# Side-chain changes in a minibinder against a Chitinophaga DUF2383 protein

The target was a DUF2383 domain-containing protein from Chitinophaga.

Target sequence: MLQQEEKLVTLLSDLVKINNDRIEGYRQAKDATDDADVKALFQHMINESLKYVSDLNGQLKAQGAEAETDTTVSGKLYRTWMAIKTTFAGNDRYSLFSSCEYGEDAVQRAYADALSIDVSMPYSVRELIGNQQANLKEAHDTIKSYRDVVSQ

Starting binder sequence: LREALFALMGKLVVERVEVVQAGLEEEDEDLARAARRAEAAGYRDPAALRELRRETERHLRETPGLTFDEKEAAWFIIHLADEFLKLLQ

The predicted pose of the binder on its target:
Amino acid sequence: MLQQEEKLVTLLSDLVKINNDRIEGYRQAKDATDDADVKALFQHMINESLKYVSDLNGQLKAQGAEAETDTTVSGKLYRTWMAIKTTFAGNDRYSLFSSCEYGEDAVQRAYADALSIDVSMPYSVRELIGNQQANLKEAHDTIKSYRDVVSQ
Amino acid sequence: LREALFALMGKLVVERVEVVQAGLEEEDEDLARAARRAEAAGYRDPAALRELRRETERHLRETPGLTFDEKEAAWFIIHLADEFLKLLQ
């Protein structure tokens, strides 16, 4: 396998992992609220990332790689921290949306890095990632808006 | 109570600093010093936490060639420092 192919596979795998982090983060957040409208919003975010994972793993398969099923180490640690923090310090609505925004910021960084890296990739793959980034930017801004409304 | 949170936070910070430093030929002296000061204070000194946060941000901004995992570890340290500072208010 050439160095360029390894870079592309690593890039795609990292994007799958960050989307799996997003799915698990929103599952945790959904369980942490009793607000039905907020639960529905979080379920929508989960469904978005489930589609993105499917599309990205399709590209991994096209590269001859195995599907990625894991999350990042930092994401696992963050969710552990949030579970314990909630137990000892409680969780209010501002904190809930702030934790979601942390996850959305990480996703934005991962997509920005993926699109800026010097690697050979087909136009169709670059367009897929760019389209996902644009949709995720809208989701990020939605979460930030919810947090900002609560802070007022 | 809060003592358990500080013990966990400290352990997580140490682990992530080790990841950030692991790929370097030479240790980042400023980040290493900041991490040792924060650890010596049990992550309970606001000045030490602000130094750790600042040096981690500098490392992230100024170090070329950081991997995805190393960048995410640095951002996690920054987040935990902010969380520690909030608990000390």

All structures and effects on binding were computed rather than measured, reflecting a prediction model's judgment of the interface.

## Variant 1: L80→Y

In the starting design, the first baseline, L80 on binder helix 4 rested against target W81. Changing it to tyrosine was predicted to diminish binding. The new ring still met W81, so its bulk or polar hydroxyl may have suited the site less well.

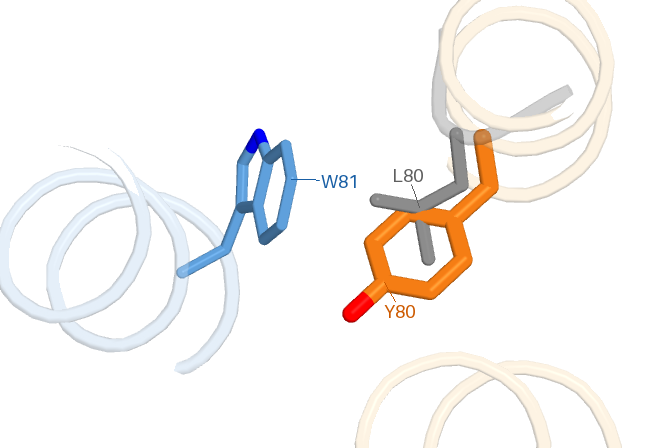
L80→Y beside target W81, with the old side chain gray, the new one orange and target residues blue. Only one of the repeated predictions is pictured each time, with dashes for its possible hydrogen bonds; the discussion ignores those that don't recur across predictions.

## Variant 2: K71→L

Leucine replaced the binder's K71, a helix 4 residue that formed a salt bridge with target D113. The variant ranked lower. Leucine found no lasting partner on the target, and losing the charge pair probably explained the drop.

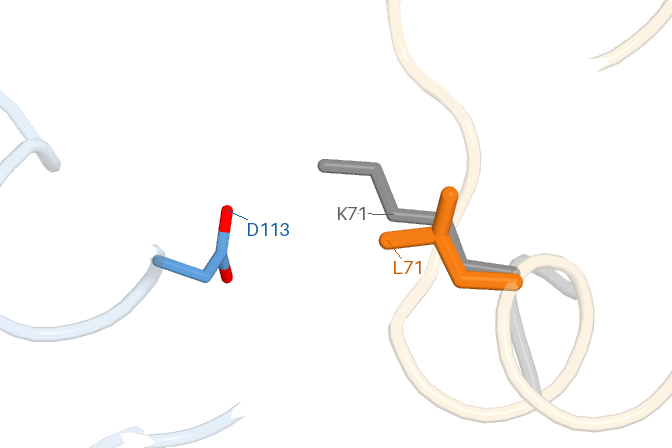
K71→L with target D113.

## Variant 3: E72→D

The neighboring binder residue, E72, paired with target R109. Shortening it to aspartate diminished predicted binding. D72 hydrogen-bonded to target S74 instead, and binder F76 also gained contact with S74. Aspartate has the same charge but one fewer methylene, which apparently left it too short for the salt bridge.

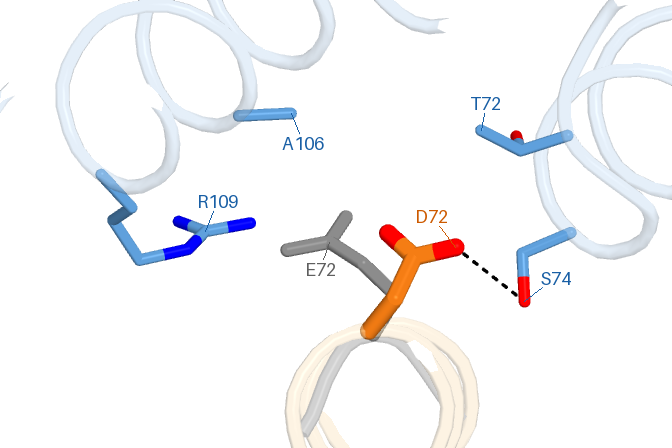
E72→D with target T72, S74, A106 and R109.

## Variant 4: W75→D

W75 on binder helix 4 lay against target R109. With aspartate there, the design ranked far lower. D75 kept the contact and even added a salt bridge to R109. A broad aromatic ring can cover much of an arginine, and so short an acid may have been a poor substitute for that surface.

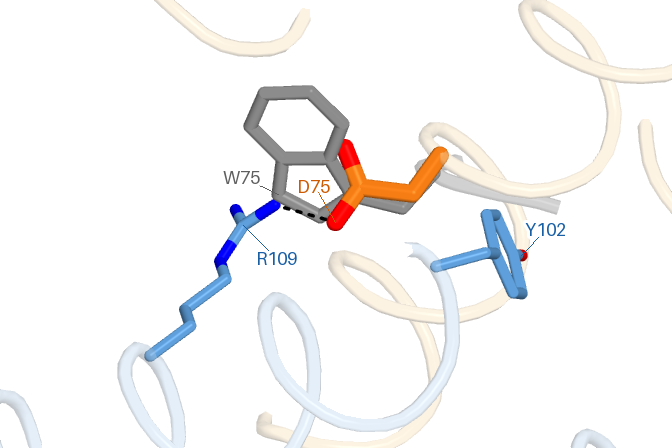
W75→D near target Y102 and R109.

## Variant 5: R16→K

On binder helix 1, R16 hydrogen-bonded to target S74 and touched target L77. Lysine was predicted to diminish binding sharply. It retained L77 but lost the hydrogen bond. Elsewhere, binder L5 reached target K85, while target W81 gained binder L8 and F84 and lost M9. With so much shifting, the drop could not be pinned on the missing bond.

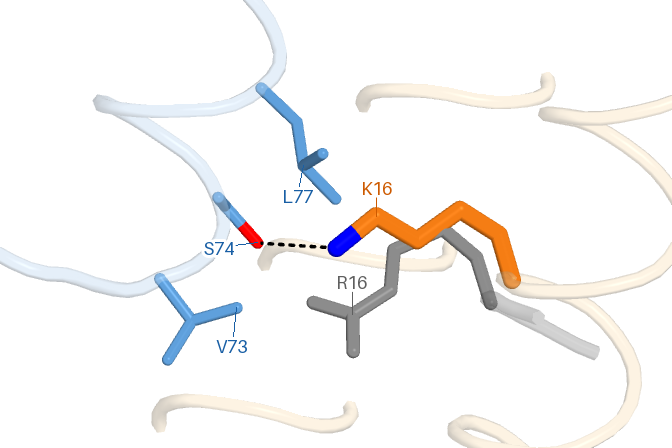
R16→K with target V73, S74 and L77.

## Variant 6: L12→Y

The binder's L12, which contacted target L77 from helix 1, became tyrosine. The ranking was essentially unchanged, and leucine stayed. Y12 preserved the contact and added a hydrogen bond to the L77 backbone, while target W81 again exchanged binder M9 for L8 and F84. A new hydrogen bond may gain little when both partners must give up water to form it.

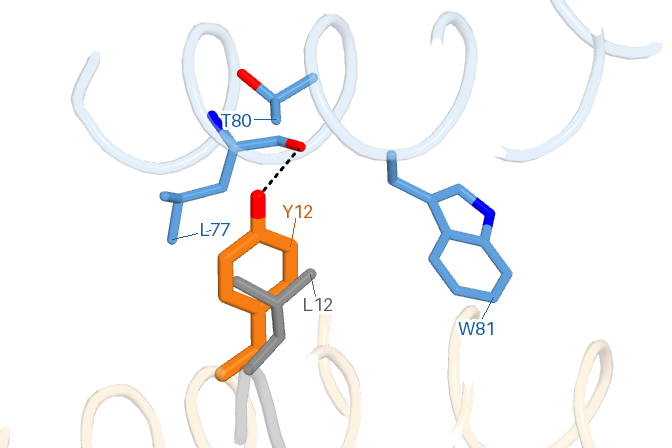
L12→Y beside target L77, T80 and W81.

## Variant 7: L80→I

Binder L80, against target W81, was changed to its isomer isoleucine. This variant ranked about level with the baseline and was not kept. The W81 contact survived. Taken with the tyrosine result, this suggested a preference for a medium-sized aliphatic side chain, with some freedom in branching.

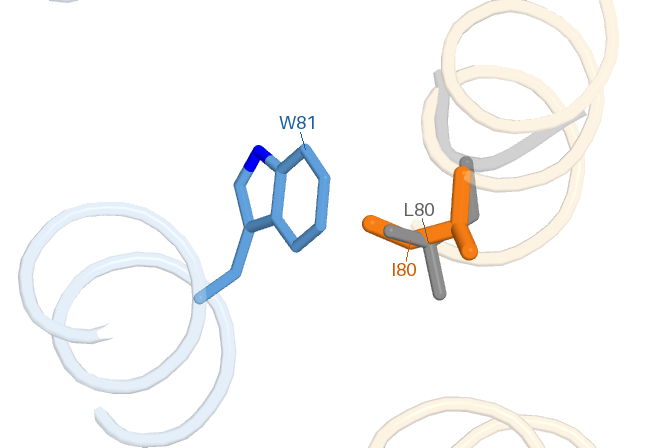
L80→I with target W81.

## Variant 8: W75→K

Lysine took the place of binder W75 alongside target R109. Predicted binding diminished. K75 still touched R109 but brought two positive charges together, and binder F68 lost target D14. Repulsion plausibly contributed, although charge could not be the whole story, since the shorter, negative aspartate had fared worse.

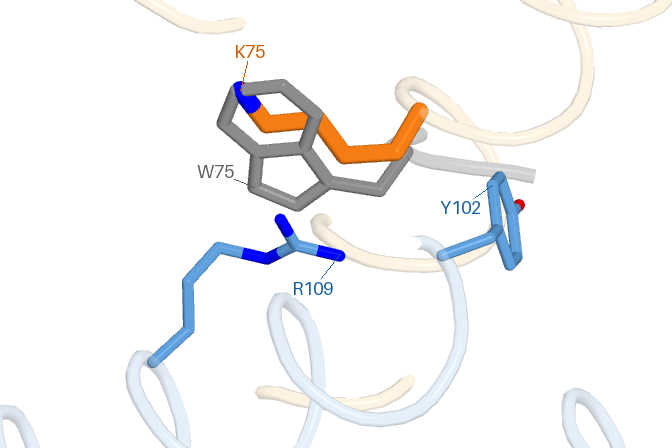
W75→K near target Y102 and R109.

## Variant 9: H79→D

H79 on binder helix 4 sat against target Y78 and Y102. Aspartate left predicted binding about the same, and the baseline stood. D79 kept only Y102. Binder L5 gained target K85, binder L8 replaced M9 at target W81, and a backbone hydrogen bond linked binder E72 to target S74. These adjustments may have offset the loss of the ring.

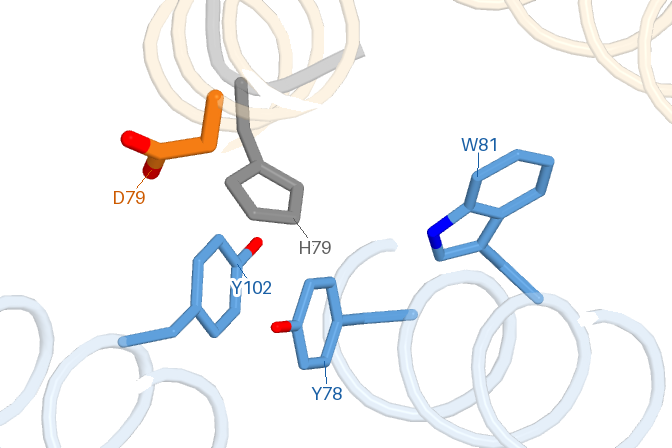
H79→D among target Y78, W81 and Y102.

## Variant 10: L1→S

L1, in a loop at the binder's N-terminus, only grazed target F88. The serine variant ranked higher and became the baseline. S1 was just as marginal to the interface, so the contacts did not explain the gain. A small polar residue may simply have suited the chain end.

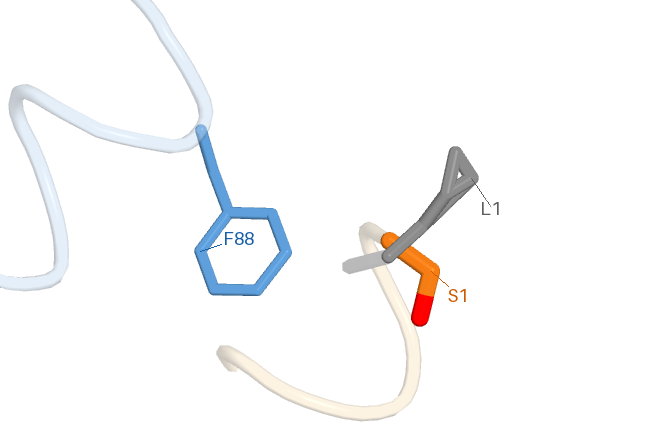
L1→S near target F88.

## Variant 11: E72→D

On the baseline carrying S1, binder E72 still formed its salt bridge with target R109 and was again changed to aspartate. The design ranked far lower. D72 once more traded the bridge for a hydrogen bond to target S74. Binder F68 also lost target I18, and binder F76 lost target W81, which may explain the steeper penalty.

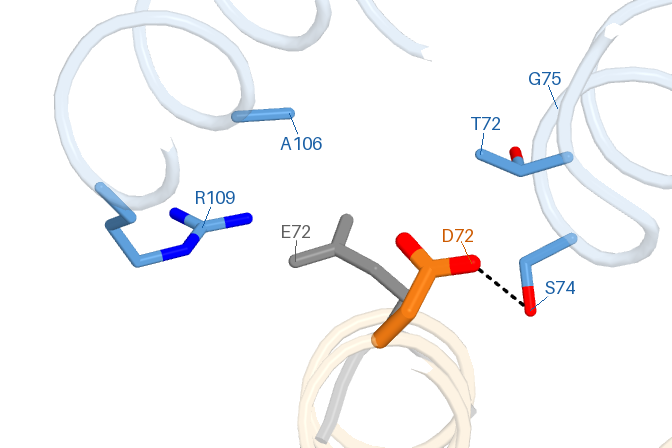
E72→D with target T72, S74, G75, A106 and R109.

## Variant 12: W75→E

Binder W75, lying along target R109, became glutamate. Predicted binding hardly moved, and tryptophan was retained. E75 both lay against R109 and formed a salt bridge with it. Binder F68 exchanged target D14 and T72 for R109, and binder R16 lost its bond to target S74. Glutamate perhaps combined reach and charge as neither aspartate nor lysine could, though those were tested on the earlier baseline.

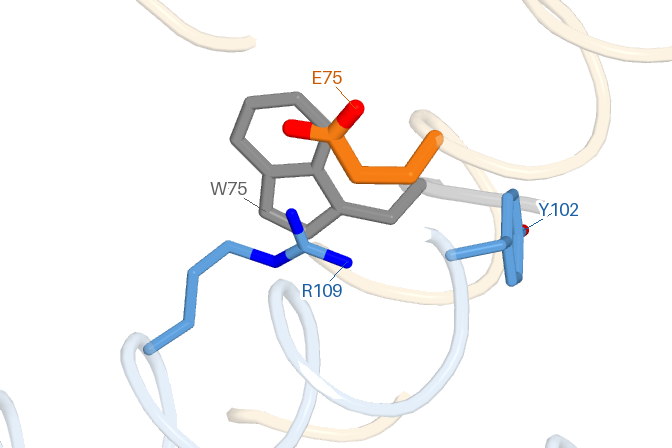
W75→E near target Y102 and R109.

## Variant 13: R16→A

Binder R16, hydrogen-bonded to target S74 and touching target L77, was cut back to alanine. The change was predicted to boost binding greatly, and it joined S1 in the baseline.

A16 only brushed L77, but along helix 1, binder A4 and L8 gained target F88, and binder L12 gained target T80. Binder L5, F68 and H79 lost target W81, D14 and Y78, respectively. Both lysine and alanine gave up the S74 bond, so that loss could not account for their opposite outcomes. More likely, removing a long, positive side chain let helix 1 settle into a better position.

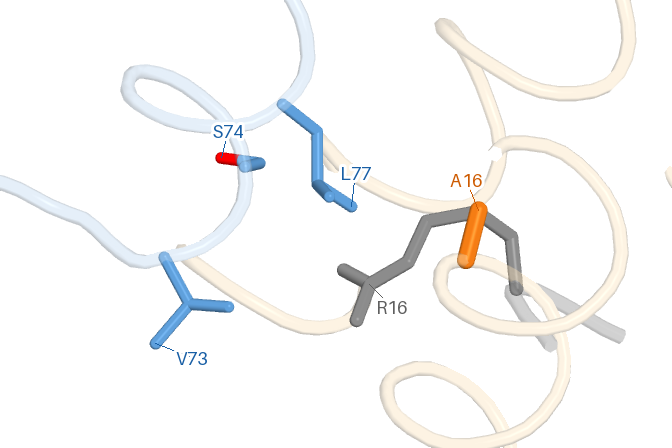
R16→A with target V73, S74 and L77.

## Variant 14: A4→E

A4 on binder helix 1 now touched target F88. Glutamate ranked about the same and was not carried forward. E4 maintained the contact, perhaps through its methylene groups while its charge faced solvent.

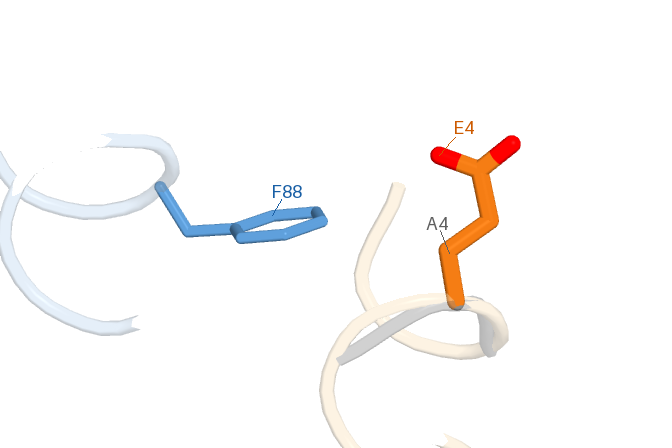
A4→E beside target F88.

## Variant 15: E83→V

Valine replaced E83, which leaned on target W81 from binder helix 4. The change was neutral for predicted binding, so glutamate remained. V83 also met W81, suggesting that this contact did not need a charge.

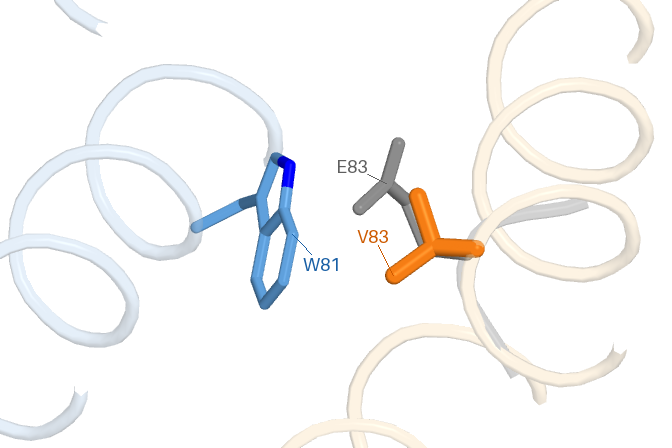
E83→V with target W81.

## Variant 16: L12→M

In this baseline, binder L12 nestled against target T80 and W81. Methionine lowered the ranking. It kept both partners and also reached target L77, so lost contacts were no explanation. Since the larger tyrosine had been tolerated on an earlier baseline, methionine's flexibility was a likelier cost than size alone.

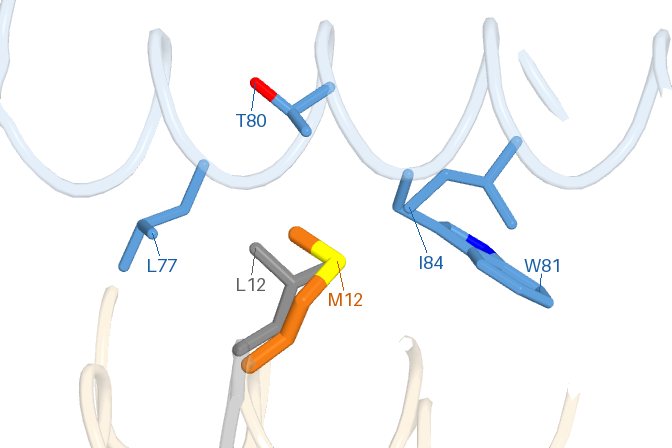
L12→M among target L77, T80, W81 and I84.

## Variant 17: H79→L

Binder H79 now hydrogen-bonded to target W81 and touched target Y102. With leucine there, the design ranked on a par with the baseline and did not replace it. L79 lost the hydrogen bond but contacted target Y78 as well as Y102, apparently an even trade of polar for nonpolar contact.

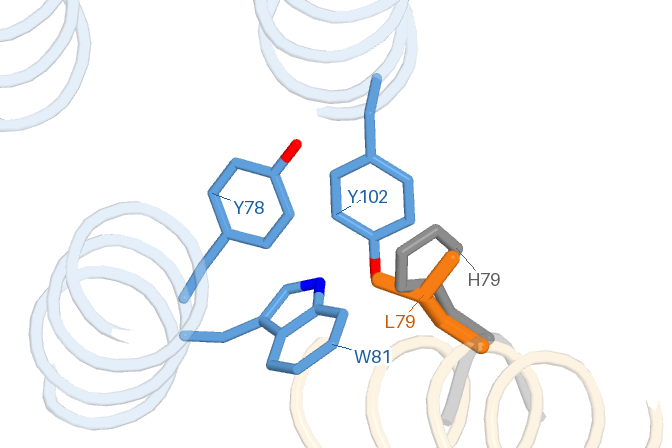
H79→L among target Y78, W81 and Y102.

## The design with L1→S/R16→A

The best design overall carried L1→S/R16→A. It ranked far higher than the start, and its interface was predicted with confidence.

Final binder sequence: SREALFALMGKLVVEAVEVVQAGLEEEDEDLARAARRAEAAGYRDPAALRELRRETERHLRETPGLTFDEKEAAWFIIHLADEFLKLLQ

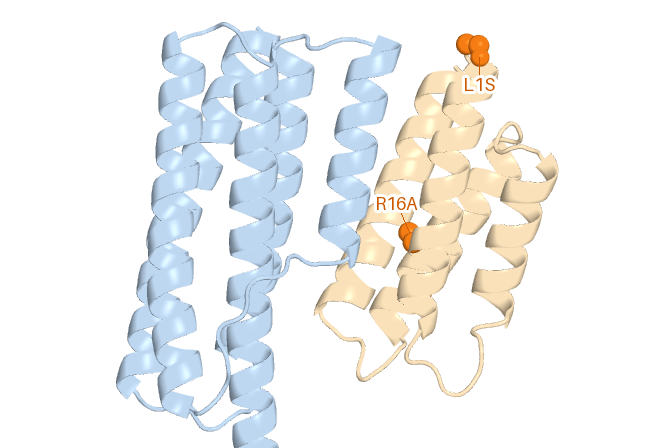
The final complex, with the target pale blue, the binder pale orange and the side chains changed by L1→S/R16→A as orange spheres.

## What the predictions favored

The predictions favored largely nonpolar coverage of target L77, T80, W81, I84 and F88. Binder helix 1 supplied A4, L5, L8, M9 and L12, while helix 4 added F76 and L80. Binder position 80 suited leucine or isoleucine over tyrosine, and position 12 suited leucine over methionine. Alanine was strongly preferred to arginine or lysine at position 16, and serine ranked above leucine at position 1.

On helix 4, the predictions favored salt bridges from binder K71 to target D113 and from binder E72 to target R109, arguing against removing the first charge or shortening the second side chain. Binder position 75 accepted tryptophan or glutamate, with lysine and especially aspartate best avoided. Binder F68 and D69 also contacted the region around target T72, but were never varied. Binder positions 4, 79 and 83 tolerated the changes tried, despite lying at the interface.